Side-chain swaps in a minibinder against bacterial carbonic anhydrase

The target was a bacterial carbonic anhydrase: MPVLTRLAALGAPLAEESNGVPDLELSVVACMDARMDIYSILGIEVGDAHVIRNAGGVVTDDVIRSLAISQRELRTRVILLIHHTKCGMSALWEKEAEFLSEIEQDVGFRPEWALETFGDAETDVRQLVLRIRANPFVPHKTRVLGAIYDVDTKTLHWVR

The starting minibinder was: QNFDLSSYTLPVSLIDEVMAAFKPLGADGRRAGIALIFDSAERDLGMDDEEWNDEERERERERQ

Predicted structure:
């Protein structure tokens, strides 16, 4: 197949909006807490963003993998990291050793994954934004925003 | 449209108001609304990015 024919095929209207590419070029990392309705909080619709959820909204290796794919394959360029008030991972931070000991007693060994608990949500958001910005696998680092969602007042608090 | 987005704290009701104003324009509208919210947050936090984002320029060039 001639090179010009292949280039013309690549220039054909690829349905960029139809293949899971988020319309807002946005990835959101948030806690899985049932009170975190990301679409309602941001006023966005299905198809607008990647929404990546875990316990605490923390930046694990799997979150980095997901962000790398999101940016490199699915063309997102903006990352929003959201923690929330009254987070269970903050409460677990005070008793992490006990929690791990109970698992070890039940199963016979400790998990190989880190719990990623945090004592202070604002400090943790700031540190995790820096972790994303320092990661070489995430290419677009100029727009990484951190926030805390207040579950009682329904407000976002931007973190510097 | 001139929304007051200058505070570090943003009620979801204000986010809803901004996004609702842009939603009739479809995905382009929602993109503009989110950009307004994020640009305001970055400005208020002093997260000024004075360096060119080469990929933003490249993407803009590809649209033209």
């Amino acid at each position: 197949m001639p090179v010009l024919t292949r280039l013309a095929a690549l220039g054909a209207p690829l349905a960029e909006e139809s293949n899971g590419v988020p319309d807002l070029e946005l990835s959101v990392v948030a806690c899985m807490d049932a009170r975190m309705d990301i679409y309602s909080i941001l006023g966005i619709e299905v198809g607008d963003a990647h929404v990546i959820r875990n316990a605490g909204g923390v930046v694990t290796d799997d979150v980095i993998r997901s962000l790398a794919i999101s940016q490199r394959e699915l063309r997102t360029r903006v990352i929003l990291l959201i923690h929330h008030t009254k987070c269970g991972m903050s409460a677990l931070w005070e008793k992490e050793a006990e929690f791990l000991s109970e698992i070890e007693q039940d199963v016979g060994f400790r998990p190989e994954w880190a719990l990623e608990t945090f004592g202070d949500a604002e400090t943790d958001v700031r540190q995790l934004v820096l972790r994303i910005r320092a990661n070489p696998f995430v290419p677009h680092k100029t727009r990484v925003l951190g926030a805390i969602y207040d579950v009682d007042t329904k407000t976002l608090h931007w973190v510097r | 449209q001139n929304f007051d987005l200058s505070s570090y704290t943003l009620p979801v009701s204000l986010i809803d108001e901004v996004m609702a104003a842009f939603k009739p324009l479809g995905a382009d509208g929602r993109r503009a609304g989110i950009a307004l919210i994020f640009d305001s947050a970055e400005r208020d936090l002093g997260m000024d990015d004075e360096e060119w984002n080469d990929e933003e320029r490249e993407r803009e060039r590809e649209r033209q």

All structures and changes in binding described here were predicted by computation, and none was measured.

The first variant made the swap D16->Q in the binder's first helix, where the aspartate only grazed target S40 and G43. Predicted affinity was much higher, and this became the template, the design on which further swaps were made. The glutamine hydrogen-bonded to target S40, including its backbone, and binder K23 gained a salt bridge with target E45. A longer, neutral amide probably suited the spot because it can donate hydrogen bonds, which a carboxylate cannot.

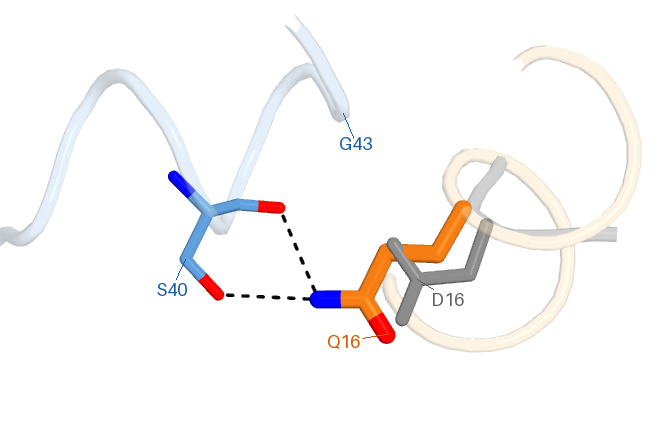
D16->Q beside target S40 and G43, with the old side chain gray, the new one orange and target residues blue. In every panel, a dashed line is a polar contact in that particular model; a bond that most other predictions lack is treated as absent in the text.

Q16->S then shortened the side chain that bonded to target S40. The swap was expected to hurt, and the template kept glutamine. Serine merely brushed S40, its hydroxyl apparently too close to the helix to make the same bonds.

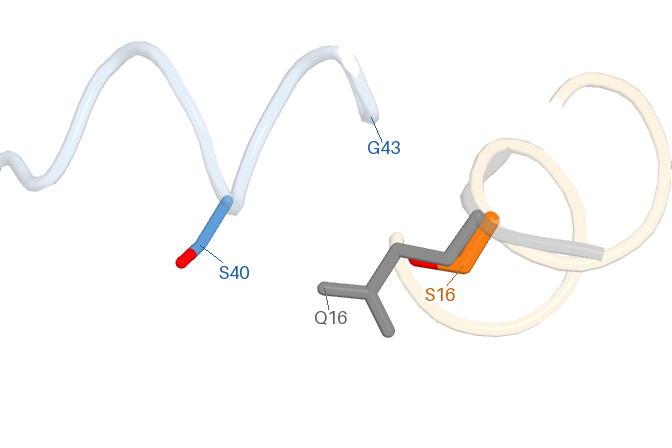
Q16->S near target S40 and G43.

In the second helix, R30->I replaced an arginine that formed salt bridges with target D23, E45 and D48. By the model, this variant was far less likely to bind. Isoleucine settled against target L24 and the binder shifted position, presumably because a hydrocarbon could not hold it at that acidic patch.

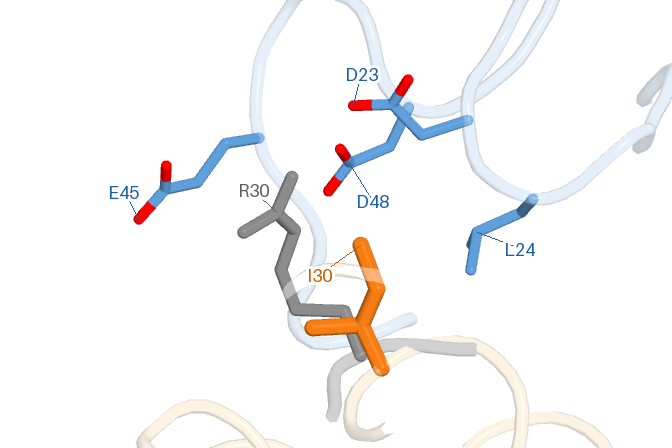
R30->I with target D23, L24, E45 and D48.

V12->Y changed a first-helix valine that nestled against target I41, Y149 and K154 and shared a backbone hydrogen bond with K154. Predicted affinity was much lower. The binder could not be placed reliably, so its new contacts were unknown, but the ring may have been too large for the space.

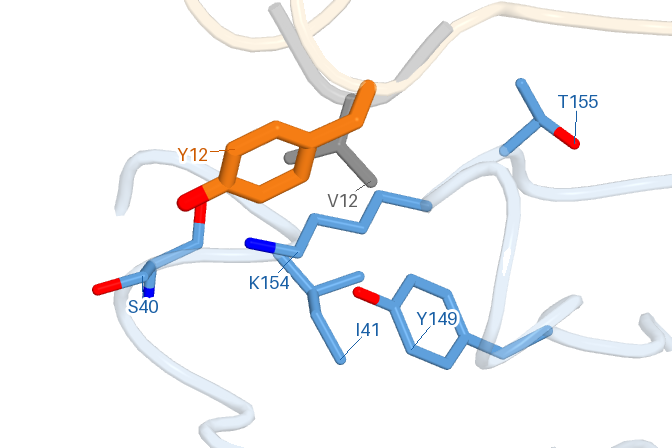
V12->Y among target S40, I41, Y149, K154 and T155.

F38->A removed a second-helix ring that lay against target L26, V78, L80, R143, L145 and W158. This was predicted to impair binding severely. Alanine made only glancing contact with L145 and W158, and binder I37 and L45 also came away from target W158. Most likely a methyl group left too much of this largely hydrophobic sheet uncovered.

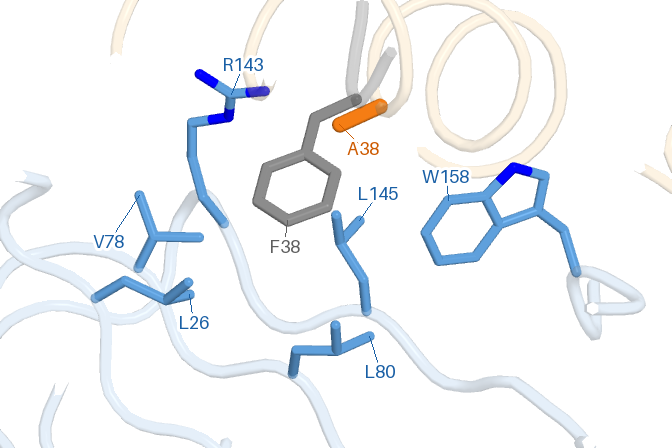
F38->A facing target L26, V78, L80, R143, L145 and W158.

V12->F returned to the valine beside target I41, Y149 and K154. The model made this variant much less likely to bind, and no dependable arrangement of the complex emerged. Since phenylalanine lacks tyrosine's hydroxyl, bulk was the simpler explanation for both results.

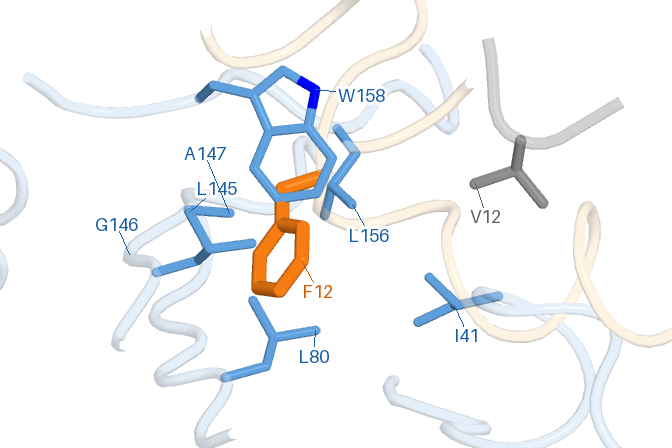
V12->F laid onto the template's pose, with target residues including I41, L80, L156 and W158.

I34->V trimmed one carbon from a second-helix residue resting on target L24. The swap was expected to hurt badly. Valine still reached L24, while binder F38 lost contact with target R143 and binder E50 lost a salt bridge to target R160. The local contacts did not explain so large an effect.

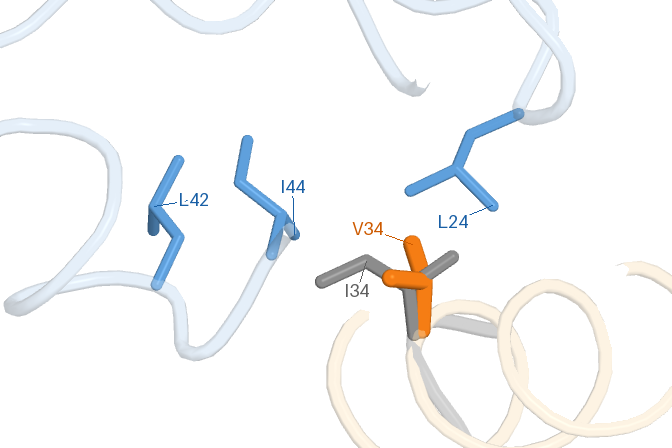
I34->V near target L24, L42 and I44.

In the loop before the binder's strand, Y8->R replaced a tyrosine held to target W158 by a hydrogen bond between backbones. Predicted affinity was far higher, and the variant became the template. Arginine kept that bond, added another to the W158 backbone and lay along target H157, while binder V12 picked up target T155. The long, flexible side chain probably helped fasten this segment to the target's strand.

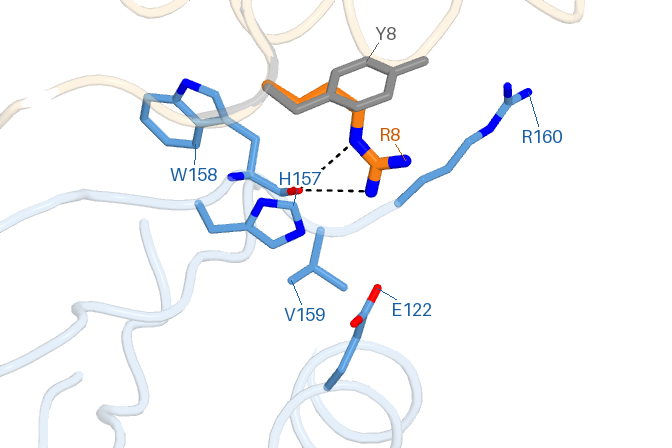
Y8->R with target E122, H157, W158, V159 and R160.

The next variant combined R8->M, R31->P and D49->E. Binder R8 had engaged target H157 and W158, R31 had bonded to the backbone of target D23, and D49 had paired with target R160. Together the swaps were predicted to impair binding greatly. Methionine stayed on W158 but left H157, neither P31 nor E49 held a lasting contact, and binder R30 lost its bridge to D23. Proline may have distorted the second helix, though its share could not be separated.

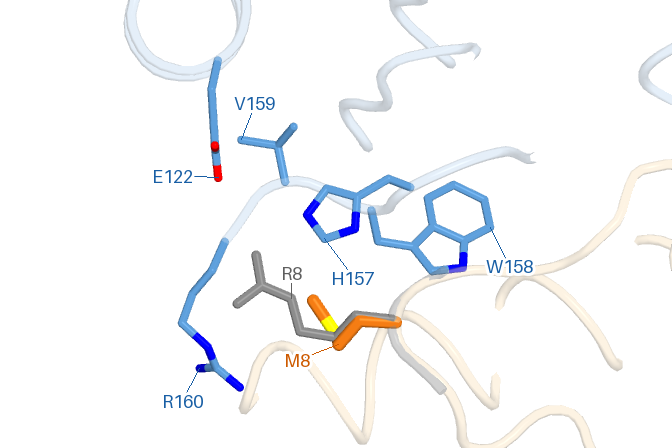
R8->M beside target E122 and H157 through R160.

L10->I, P11->S and M19->I also came together. In the binder's strand, L10 had a backbone bond to target L156 and P11 skimmed target K154 and T155, while M19 in the first helix covered target G43. Predicted affinity came out much lower. Those contacts survived and I10 added target W158, but binder R8 lost its H157 contact and its extra bond to W158. A subtle change in strand geometry was plausible, with no single swap clearly responsible.

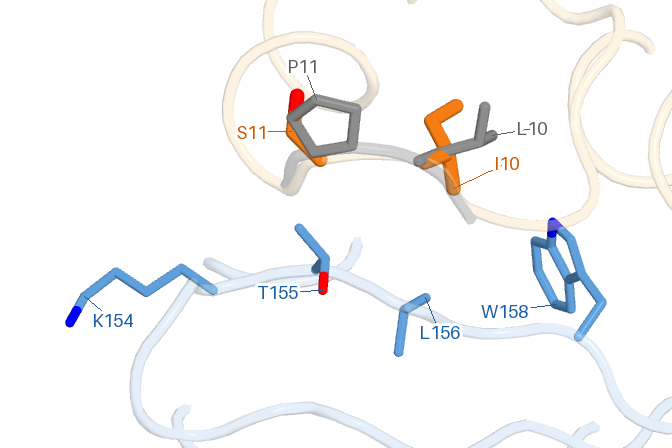
L10->I and P11->S along target K154, T155, L156 and W158.

R8->G, T9->S and I15->V shortened side chains that touched, respectively, target H157 and W158, T155 and H157, and L42 and L156. The combination was less likely to bind, by the model. Glycine retained only the backbone bond, serine hardly reached the target's strand, and valine kept L42 but lost L156. Thinner packing along that strand was the likely collective cost.

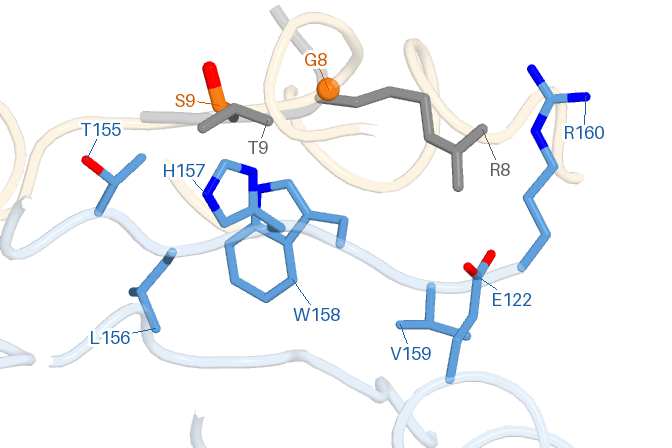
R8->G and T9->S with target E122 and T155 through R160.

Another variant carried I15->Y, R31->H and G46->E. Binder I15 had leaned on target L42 and L156, R31 had bonded to target D23, and G46, in a loop, had brushed target R160. These swaps were expected to hurt a great deal. The modelled complex was too uncertain to read contacts from, so crowding by tyrosine and loss of glycine's flexibility remained only possibilities.

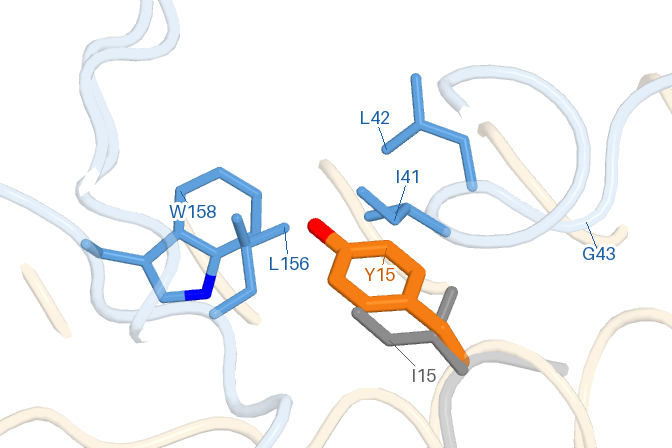
I15->Y among target I41, L42, G43, L156 and W158.

D44->V altered a second-helix residue with no consistent target contact. Predicted affinity was essentially unchanged, and the template stayed as it was. Valine found no partner either, which probably explained the tolerance, although binder L10 and M47 gained contacts with target W158 and L145, respectively.

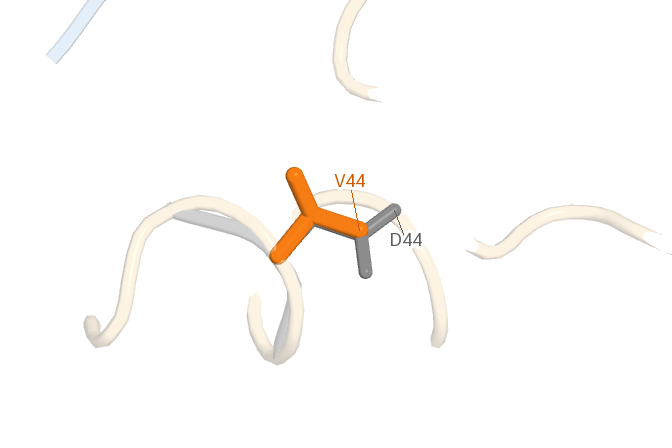
D44->V, with no target residue near enough to be drawn.

Next door, L45->F replaced a leucine lying across target W158, V159 and R160. By the model, the variant was about as likely to bind, and it was not carried forward. Phenylalanine touched only W158, but binder S40 gained a hydrogen bond to that tryptophan and binder A41 met target L145. Gains and losses may have cancelled.

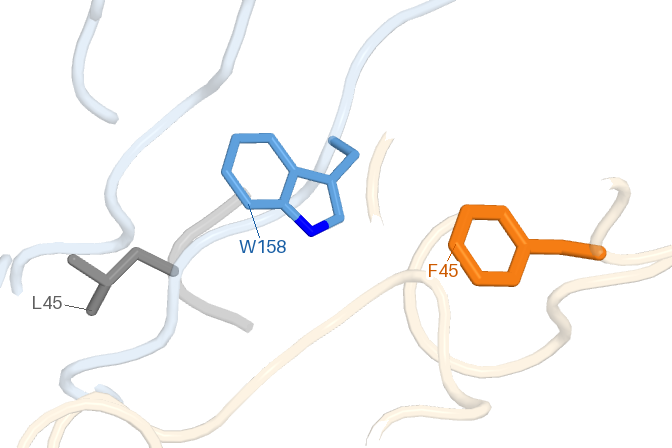
L45->F at target W158, with the old binder laid onto the new pose.

R8->I, E42->A and D54->R were made together. Binder R8 had held target H157 and W158, E42 in the second helix had bridged to target R143 and touched L145, and D54 in the third helix had no stable partner. The set was predicted to improve binding and became the template. Isoleucine preserved the H157 packing and the bond between backbones, while A42 grazed L145 and R54 grazed target T142. Salt bridges to R143 were lost, but binder L10, A41 and E51 settled against target W158, L145 and T142, respectively. Closer packing perhaps outweighed the lost charge pairs, though no swap could be credited alone.

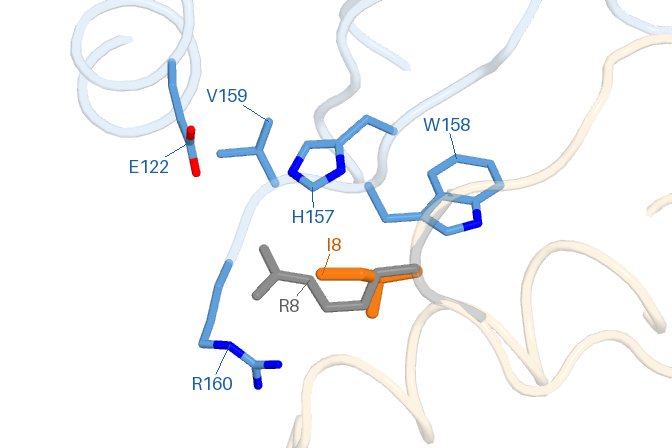
R8->I next to target E122 and H157 through R160.

In the third helix, N53->E replaced an asparagine hydrogen-bonded to target R143. Predicted affinity was lower. Despite its complementary charge, glutamate formed no lasting contact, and binder W52 lost both its backbone bond to R143 and its packing on target L145. Binder D39 regained a bridge to R143, which seemingly did not make up for the loosened helix.

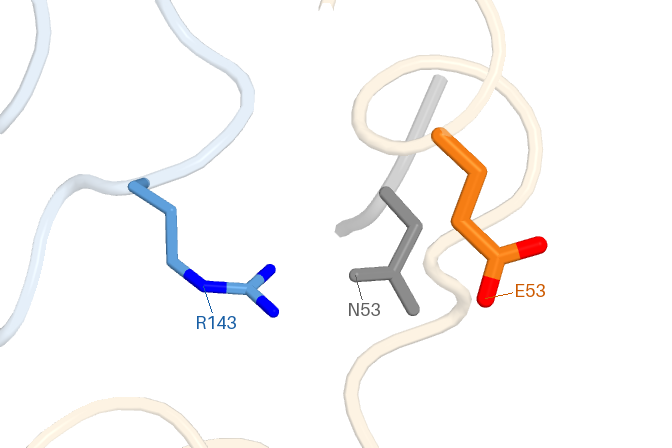
N53->E beside target R143.

I8->L and F38->I were then combined with N53->E. Binder I8 had contacted target H157 and W158, F38 had spanned the target's hydrophobic sheet, and N53 had bonded to target R143. This combination was expected to hurt. Leucine traded H157 for target R160, I38 reached only target L80 and L145, and E53 again went unpartnered. Reduced coverage of the sheet may have contributed, but N53->E had been unfavorable by itself.

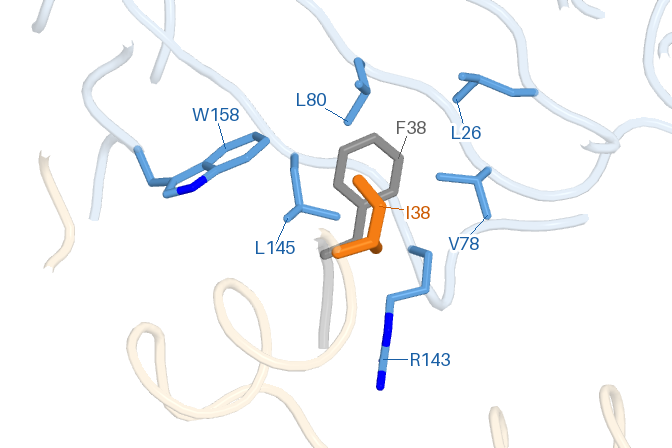
F38->I facing target L26, V78, L80, R143, L145 and W158.

The best design overall carried Y8->I, D16->Q, E42->A and D54->R, with a confidently modelled interface and much higher predicted affinity than the start: QNFDLSSITLPVSLIQEVMAAFKPLGADGRRAGIALIFDSAARDLGMDDEEWNREERERERERQ

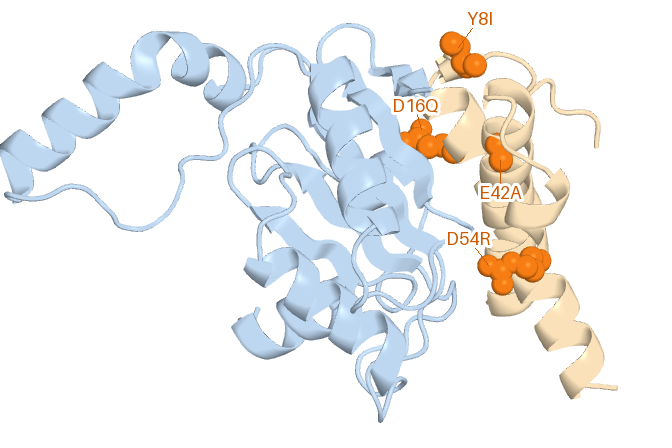
The whole final complex, with the target pale blue, the binder pale orange and side chains that differ from the start as orange spheres.

Against this target, the predictions favored backbone pairing between binder positions 8 to 12 and the target strand from K154 to W158. The better designs had arginine or isoleucine at 8, lying on target H157, and kept threonine at 9, a compact valine at 12 and isoleucine at 15. Position 16 did best with a glutamine able to reach target S40. In the second helix, the model preferred arginine at 30 for the target's acidic patch, isoleucine at 34 by target L24, and a broad aromatic ring at 38 over the hydrophobic sheet. Asparagine at 53 suited target R143, while binder positions 44 and 45 tolerated the swaps tried. The predictions argued against rings at 12, shorter side chains at 16, 34 or 38, a hydrophobic residue at 30, glutamate at 53 and, less certainly, proline within the second helix.